# Editing a nanobody against an XRE family transcriptional regulator

The starting design is a 124-residue nanobody that sets two of its binding loops, CDR1 and CDR2, against a helical stretch of an XRE family transcriptional regulator from Bacteroidales. Every structure and binding outcome here is a computer prediction, not a measurement.

Target: MTITQDGINITKRFFEAIEILRLDKYIRGVQTFTRNHGINYWNMMTIRKEPDKHILKPEYILWLCDDYNISLEWIMNGNGMFYKSKHNHD

Starting design: QVQLQQSGGGLVQAGGSLRLSCAASGRASGFIFMGWFRQAPGKEREFVGGIRLLWGEITYADSVRGRFTISRDDAKATVYLQMNSLKPEDTAVYYCATGENSDNVDRIGSYAIWGQGTQVTVSS

Numbering runs sequentially along each chain rather than by an antibody scheme, and residues are the binder's unless marked as the target's.

In CDR1, Ile32 rests against target Glu16, Glu19 and Ile20. In CDR2, Arg52 lies along target Lys12 and forms a salt bridge with target Glu16, while Glu57 pairs with that same lysine. Leu54 and Trp55 both touch target Phe15 and Glu16.

Each round edits the best design so far, called the reference, and is judged against it.

## Round 1: serine 29 to threonine, arginine 52 to glutamate

Are these edits predicted to compromise binding?

Prediction: Yes, severely, and the starting design remains the reference.

Ser29 in CDR1 only grazes target Leu23, whereas Arg52 pairs with target Glu16. The variant cannot be placed reliably on the target. Glutamate would put one negative charge against another, a plausible cause, though this round does not separate the edits.

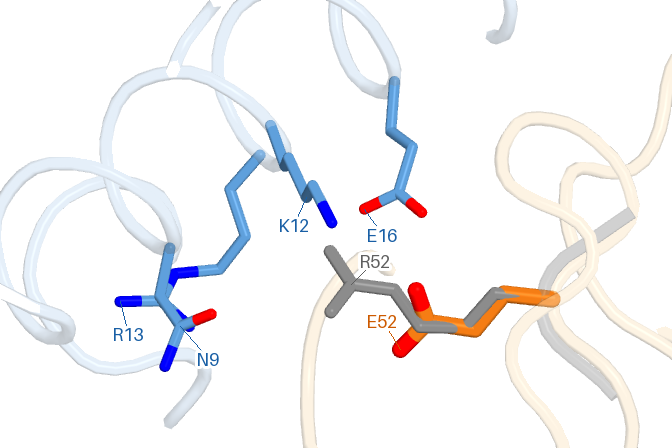
Arginine 52 to glutamate, overlaid on the reference pose, with the old side chain gray, the new one orange, and target Asn9, Lys12, Arg13 and Glu16 blue. These views use one predicted model apiece and draw its polar contacts as dashes; the description keeps to bonds found in a majority of the models.

## Round 2: phenylalanine 33 to tyrosine, leucine 54 to alanine

How does predicted affinity change with this pair?

Prediction: It falls, and neither edit is kept.

Phe33 in CDR1 has no lasting contact, while Leu54 leans on target Phe15 and Glu16. Alanine may be too short to fill that space, but with no dependable structure for the complex, the tyrosine could also be responsible.

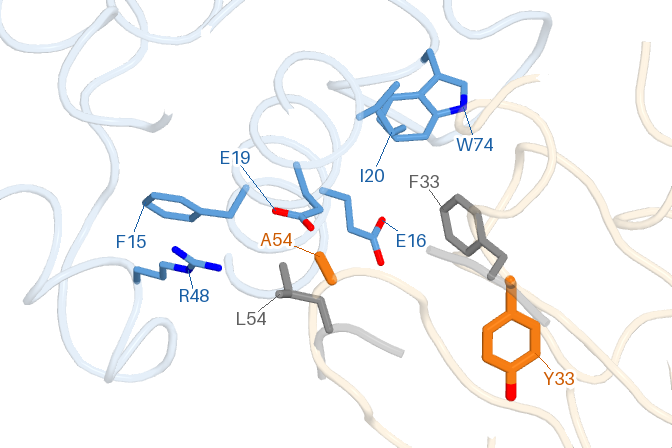
Leucine 54 to alanine and phenylalanine 33 to tyrosine, with target Phe15, Glu16, Glu19 and Trp74.

## Round 3: phenylalanine 31 to glutamine, arginine 52 to tryptophan

Is this variant expected to be a stronger binder?

Prediction: No, a much weaker one, so the reference stands.

Phe31 in CDR1 has no stable contact to lose. Tryptophan at 52 offers a broad surface but no charge to pair with target Glu16, which may be why the variant finds no clear placement.

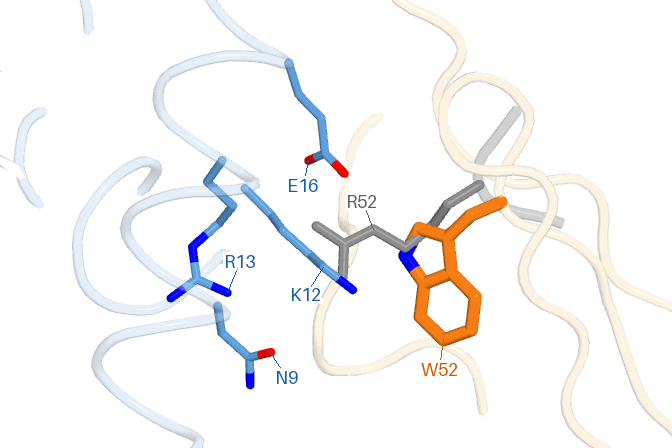
Arginine 52 to tryptophan beside target Asn9, Lys12, Arg13 and Glu16.

## Round 4: tryptophan 55 to phenylalanine

Does phenylalanine here compromise modelled binding?

Prediction: Yes, binding weakens, and the tryptophan stays.

Trp55 lies against target Lys12, Phe15 and Glu16, hydrogen bonding to the lysine's backbone and to the glutamate. The variant's position is uncertain. Phenylalanine is smaller and lacks the ring NH, so an aromatic ring alone appears insufficient.

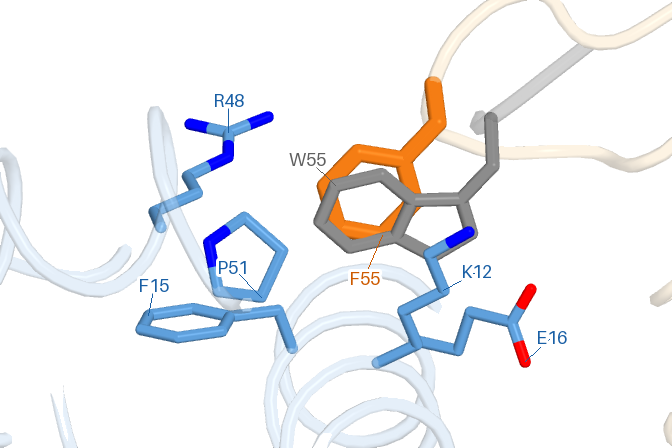
Tryptophan 55 to phenylalanine among target Lys12, Phe15, Glu16, Arg48 and Pro51.

## Round 5: phenylalanine 31 to lysine, isoleucine 32 to proline

What do these CDR1 edits do to predicted affinity?

Prediction: It drops sharply, and both are discarded.

Ile32 covers target Glu16, Glu19 and Ile20, while Phe31 has no regular partner. No convincing complex emerges. Proline could reduce that coverage and bend the loop, although the lysine's share is unknown.

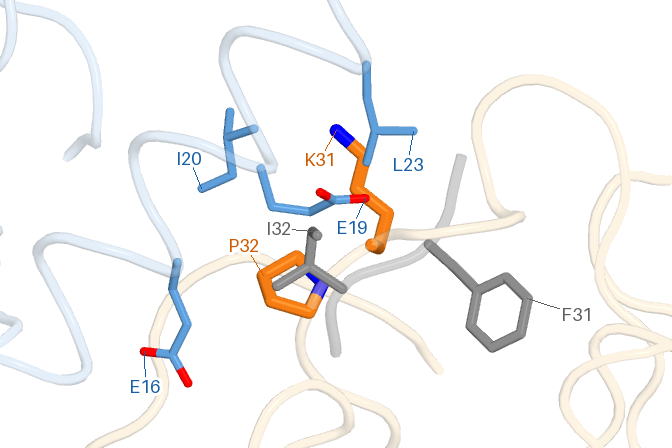
Isoleucine 32 to proline and phenylalanine 31 to lysine, with target Glu16, Glu19, Ile20 and Leu23.

## Round 6: glycine 30 to lysine, arginine 52 to serine

Does this pair make a stronger predicted binder?

Prediction: No, a far weaker one, and the reference is unchanged.

Serine is too short and uncharged to reproduce the salt bridge from Arg52 to target Glu16. Gly30 makes no persistent contact, though replacing it could restrict CDR1. The variant has no trustworthy placement in which to check either idea.

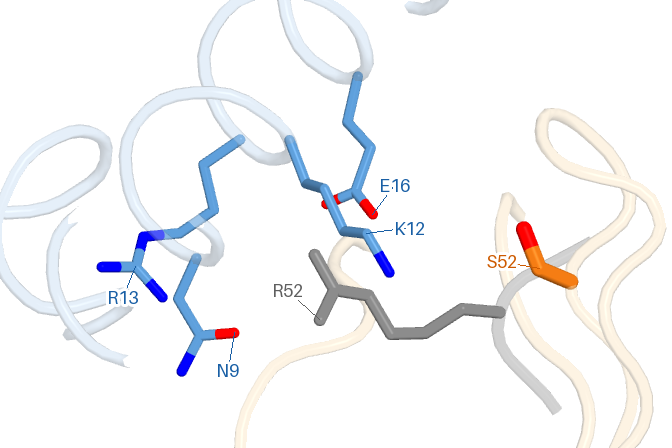
Arginine 52 to serine near target Asn9, Lys12, Arg13 and Glu16.

## Round 7: isoleucine 32 to lysine, leucine 54 to tyrosine

Is binding expected to suffer from these edits?

Prediction: Yes, greatly, so neither carries forward.

Both original side chains lay nonpolar surface on the target helix around its Glu16. Lysine brings a charge and tyrosine a bulkier ring, and either might spoil the fit. The new contacts cannot be assigned.

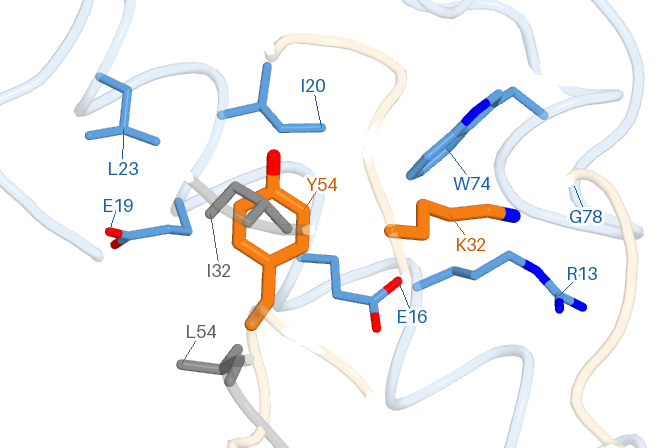
Leucine 54 to tyrosine and isoleucine 32 to lysine, with target Glu16, Glu19, Ile20 and Leu23.

## Round 8: arginine 107 to tyrosine

How does predicted affinity respond to this tyrosine?

Prediction: It holds about steady, and the reference keeps its arginine.

Neither side chain at this CDR3 position engages the target consistently here, which fits the lack of effect.

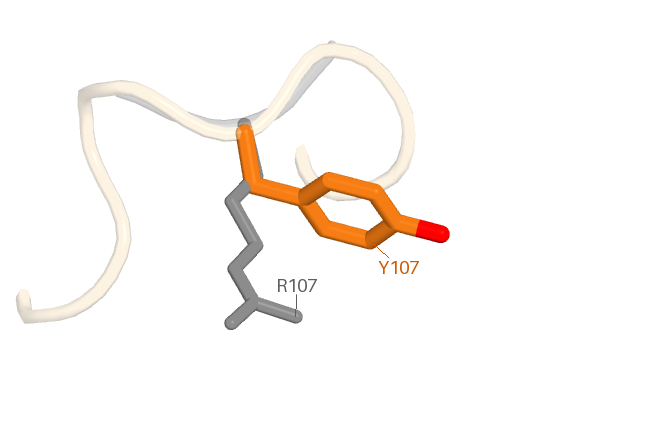
Arginine 107 to tyrosine, with the old binder overlaid on the new pose and no target residue near enough to draw.

## Round 9: aspartate 103 to tyrosine

Is the Tyr103 variant predicted to bind more strongly?

Prediction: Yes, and it becomes the reference.

Asp103 in CDR3 has no stable contact, but tyrosine reaches target Ile20 and Trp74, nonpolar residues that plausibly suit a ring better than a carboxylate.

CDR2 adjusts too. Arg52 gains a hydrogen bond to target Asn9, while nearing the like charge of target Arg13. Trp55 picks up target Pro51 and loses its hydrogen bond to target Glu16. The benefit may therefore be partly indirect.

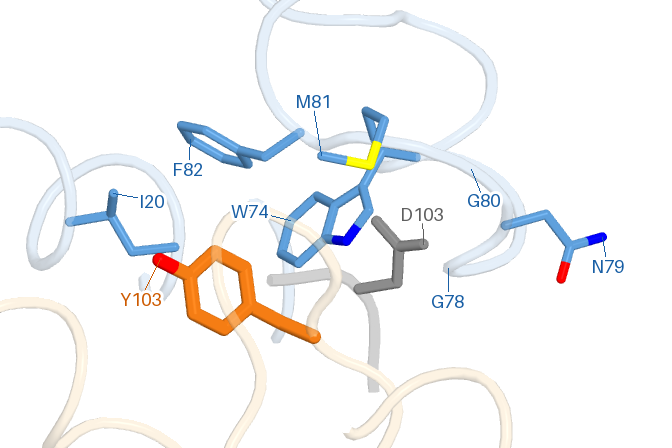
Aspartate 103 to tyrosine beside target Ile20, Trp74 and Gly78 through Phe82.

## Round 10: glutamate 100 to tyrosine

Does this CDR3 edit compromise computed binding?

Prediction: No, binding is about the same, and the edit is not adopted.

Glu100 only brushes target Met81. Tyrosine meets target Ile20 and hydrogen bonds to target Asp24, and Phe33 gains contact with target Glu16. However, Arg27 loses its salt bridge to target Asp24, Ser29 leaves target Ile20, and Arg52 loses its bond to target Asn9. Gains and losses seem to cancel.

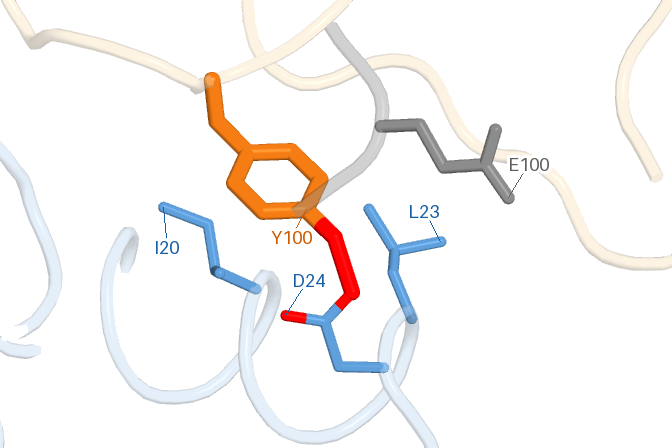
Glutamate 100 to tyrosine near target Ile20, Leu23 and Asp24, with the old binder overlaid on the new pose.

## Round 11: alanine 28 to proline

What happens to predicted affinity with proline here?

Prediction: It falls, so alanine is retained.

Ala28 in CDR1 sits against target Leu23, a contact proline does not maintain, and Leu54 also comes away from target Glu19. Proline's constrained backbone may change how the loop lies.

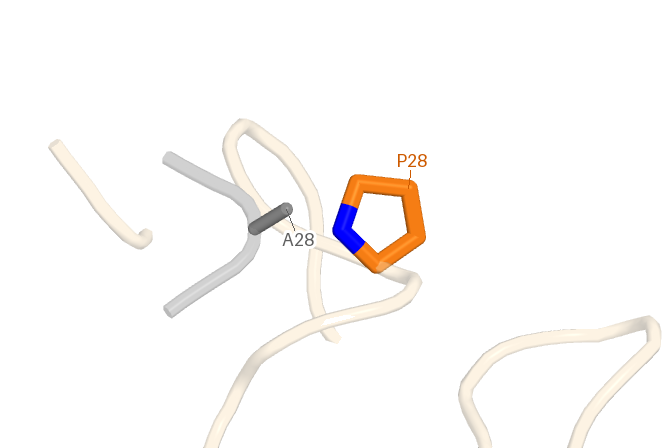
Alanine 28 to proline, with the old binder overlaid on the new pose and no target residue within drawing range.

## Round 12: arginine 52 to glutamate

Is this edit alone expected to give a stronger binder?

Prediction: No, a much weaker one, and it is dropped.

Arg52 now links to target Asn9, Lys12 and Glu16. Glutamate might seem a good partner for nearby target Arg13, yet the variant has no settled placement. Losing the pairing with target Glu16 probably matters more, and this edit could by itself account for round 1.

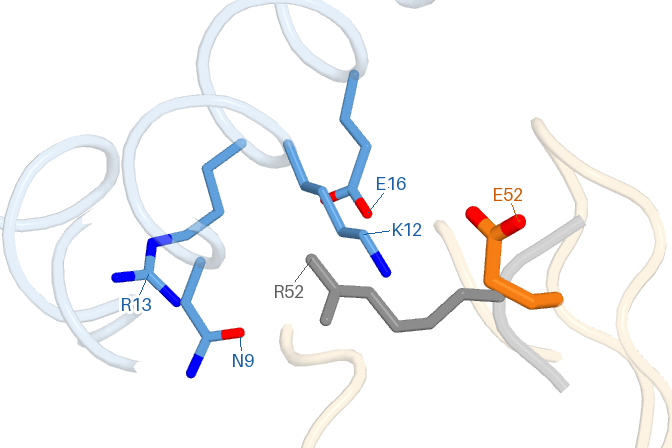
Arginine 52 to glutamate among target Asn9, Lys12, Arg13 and Glu16.

## Round 13: arginine 52 to phenylalanine

Is phenylalanine predicted to compromise binding?

Prediction: Yes, heavily, and the reference holds.

The ring can supply neither the salt bridge to target Glu16 nor the hydrogen bond to target Asn9, and the complex is poorly defined. Since a neutral residue also fares badly, charge repulsion is unlikely to be the whole explanation for round 12.

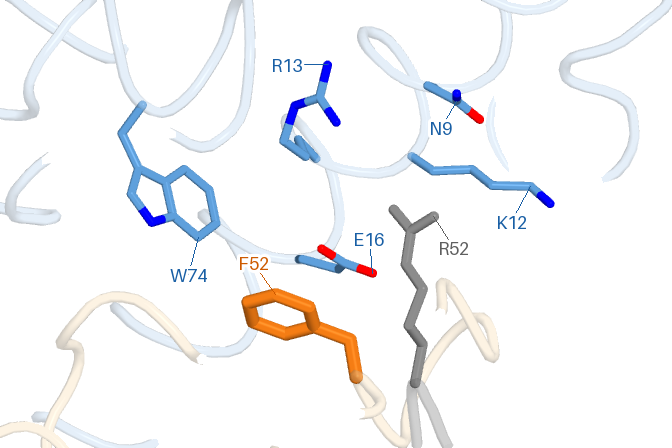
Arginine 52 to phenylalanine with target Asn9, Lys12, Arg13, Glu16 and Trp74.

## Round 14: leucine 54 to valine, tyrosine 111 to glutamate

How does this pair affect predicted affinity?

Prediction: It rises, and both edits enter the reference.

Valine keeps leucine's contacts with target Glu16 and Glu19 but gives up target Phe15. In CDR3, Glu111 rests on target Met81, where Tyr111 has no lasting contact, and Phe33 now touches target Glu16. The smaller side chains may let the loops settle better, but neither edit can be credited alone.

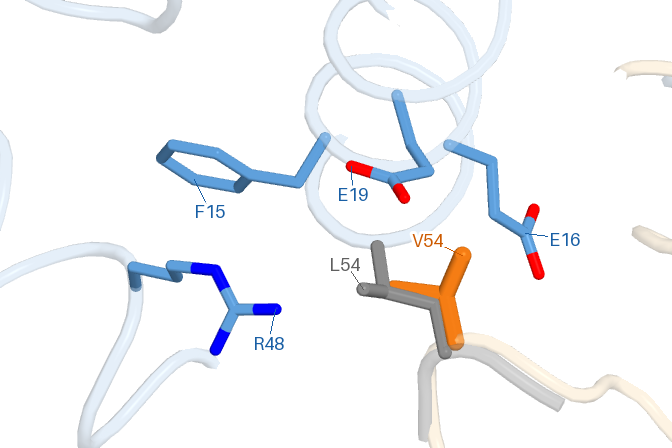
Leucine 54 to valine beside target Phe15, Glu16, Glu19 and Arg48.

## Round 15: serine 29 to aspartate, asparagine 101 to aspartate

Is the double aspartate variant a stronger predicted binder?

Prediction: No, it is far weaker and is set aside.

Ser29 touches target Ile20 and hydrogen bonds to target Asp24, whereas Asp29 meets target Leu23 and forms a salt bridge with target Lys25. In CDR3, Asn101 skims target Gly80, whereas Asp101 lies on target Met81 and bonds backbone to backbone with target Phe82.

The binder also shifts, separating Ala28, Phe33 and Arg52 from target Leu23, Glu16 and Asn9, respectively. Repulsion between Asp29 and target Asp24 might drive the move, and the new contacts apparently do not compensate.

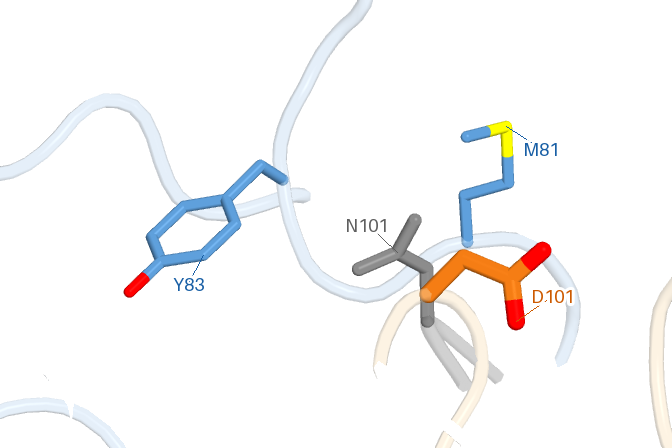
Asparagine 101 to aspartate near target Met81 and Tyr83.

## Round 16: arginine 52 to leucine

Does leucine compromise modelled binding?

Prediction: Yes, severely, so arginine remains.

Leucine might mimic the nonpolar stem that Arg52 lays along target Lys12, but not the charged tip that engages target Asn9 and Glu16. No reliable arrangement emerges, suggesting that nonpolar contact is not enough.

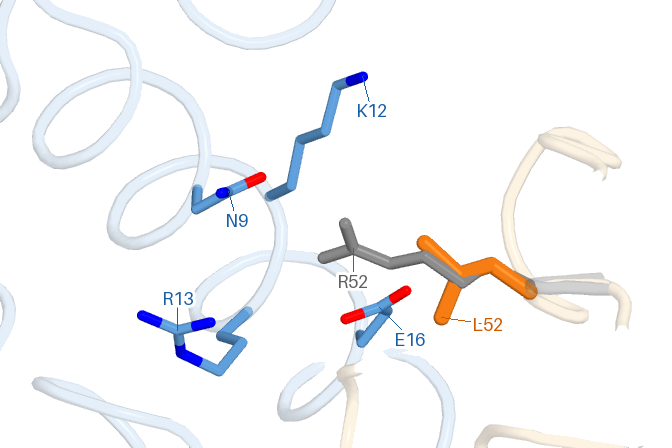
Arginine 52 to leucine, overlaid on the reference pose, with target Asn9, Lys12, Arg13 and Glu16.

## Round 17: phenylalanine 33 to tyrosine, arginine 52 to isoleucine

Where does predicted affinity go with these edits?

Prediction: It falls steeply, and neither is kept.

Phe33 now rests on target Glu16 and Trp74, where an added hydroxyl might crowd it. The variant's contacts are unresolved, but losing the Arg52 salt bridge is the likelier cause, given the single edits at that position.

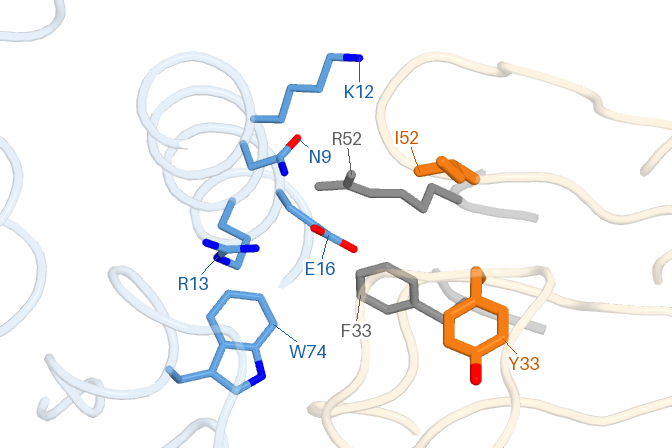
Arginine 52 to isoleucine and phenylalanine 33 to tyrosine, with target Asn9, Lys12, Glu16 and Trp74.

## Round 18: arginine 52 to threonine, tyrosine 103 to threonine

Is the double threonine variant expected to bind more strongly?

Prediction: No, far more weakly, and the reference stays.

The variant cannot be positioned with any certainty. Tyr103 no longer holds a consistent contact in this reference, so suspicion falls mainly on position 52, where threonine lacks the reach and charge to pair with target Glu16.

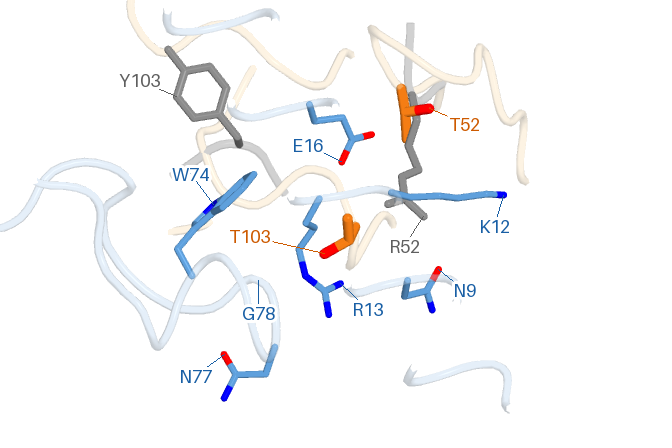
Tyrosine 103 to threonine and arginine 52 to threonine, overlaid on the reference pose, with target Lys12, Glu16, Trp74 and Asn77.

## The resulting design

The best design comes from round 14 and carries leucine 54 to valine, aspartate 103 to tyrosine and tyrosine 111 to glutamate. Its predicted binding is far better than the starting design's, and its interface is modelled with confidence.

Final design: QVQLQQSGGGLVQAGGSLRLSCAASGRASGFIFMGWFRQAPGKEREFVGGIRLVWGEITYADSVRGRFTISRDDAKATVYLQMNSLKPEDTAVYYCATGENSYNVDRIGSEAIWGQGTQVTVSS

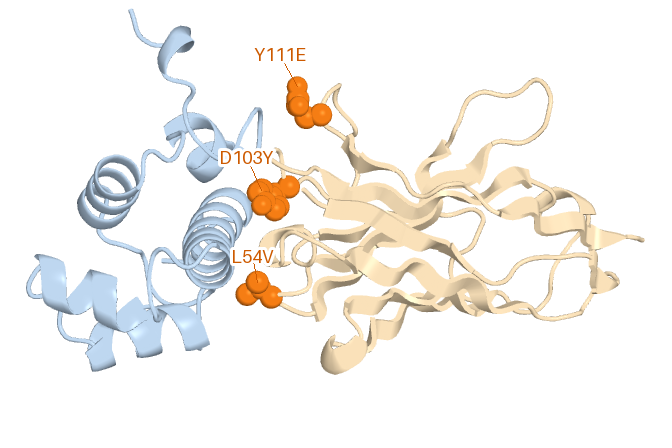
The whole final complex, with the target pale blue, the binder pale orange and side chains that differ from the start as orange spheres.

## What this target wants

The predictions favor a CDR2 anchored around target Lys12 and Glu16. Position 52 calls for arginine, probably for its reach, charge and hydrogen bonding together, and position 55 prefers tryptophan to phenylalanine. A branched nonpolar residue suits 54, and Glu57, never edited, supplies a salt bridge.

In CDR1, they favor Ala28 and Ile32 against target Leu23, Phe33 against target Glu16 and Trp74, and Arg27 and Ser29 as polar partners for target Asp24. In CDR3, tyrosine is preferred to aspartate at 103, although its direct contacts do not persist. Glu111, tested only alongside Val54, meets target Met81, and Arg107 ends up hydrogen bonded to the backbone of target Asn77.

The predictions argue against replacing Arg52, shrinking Trp55 or putting proline at 28. Paired edits cast less certain doubt on proline or lysine at 32, alanine or tyrosine at 54, and aspartates at 29 and 101. A new contact is worth pursuing only when it outweighs those it displaces.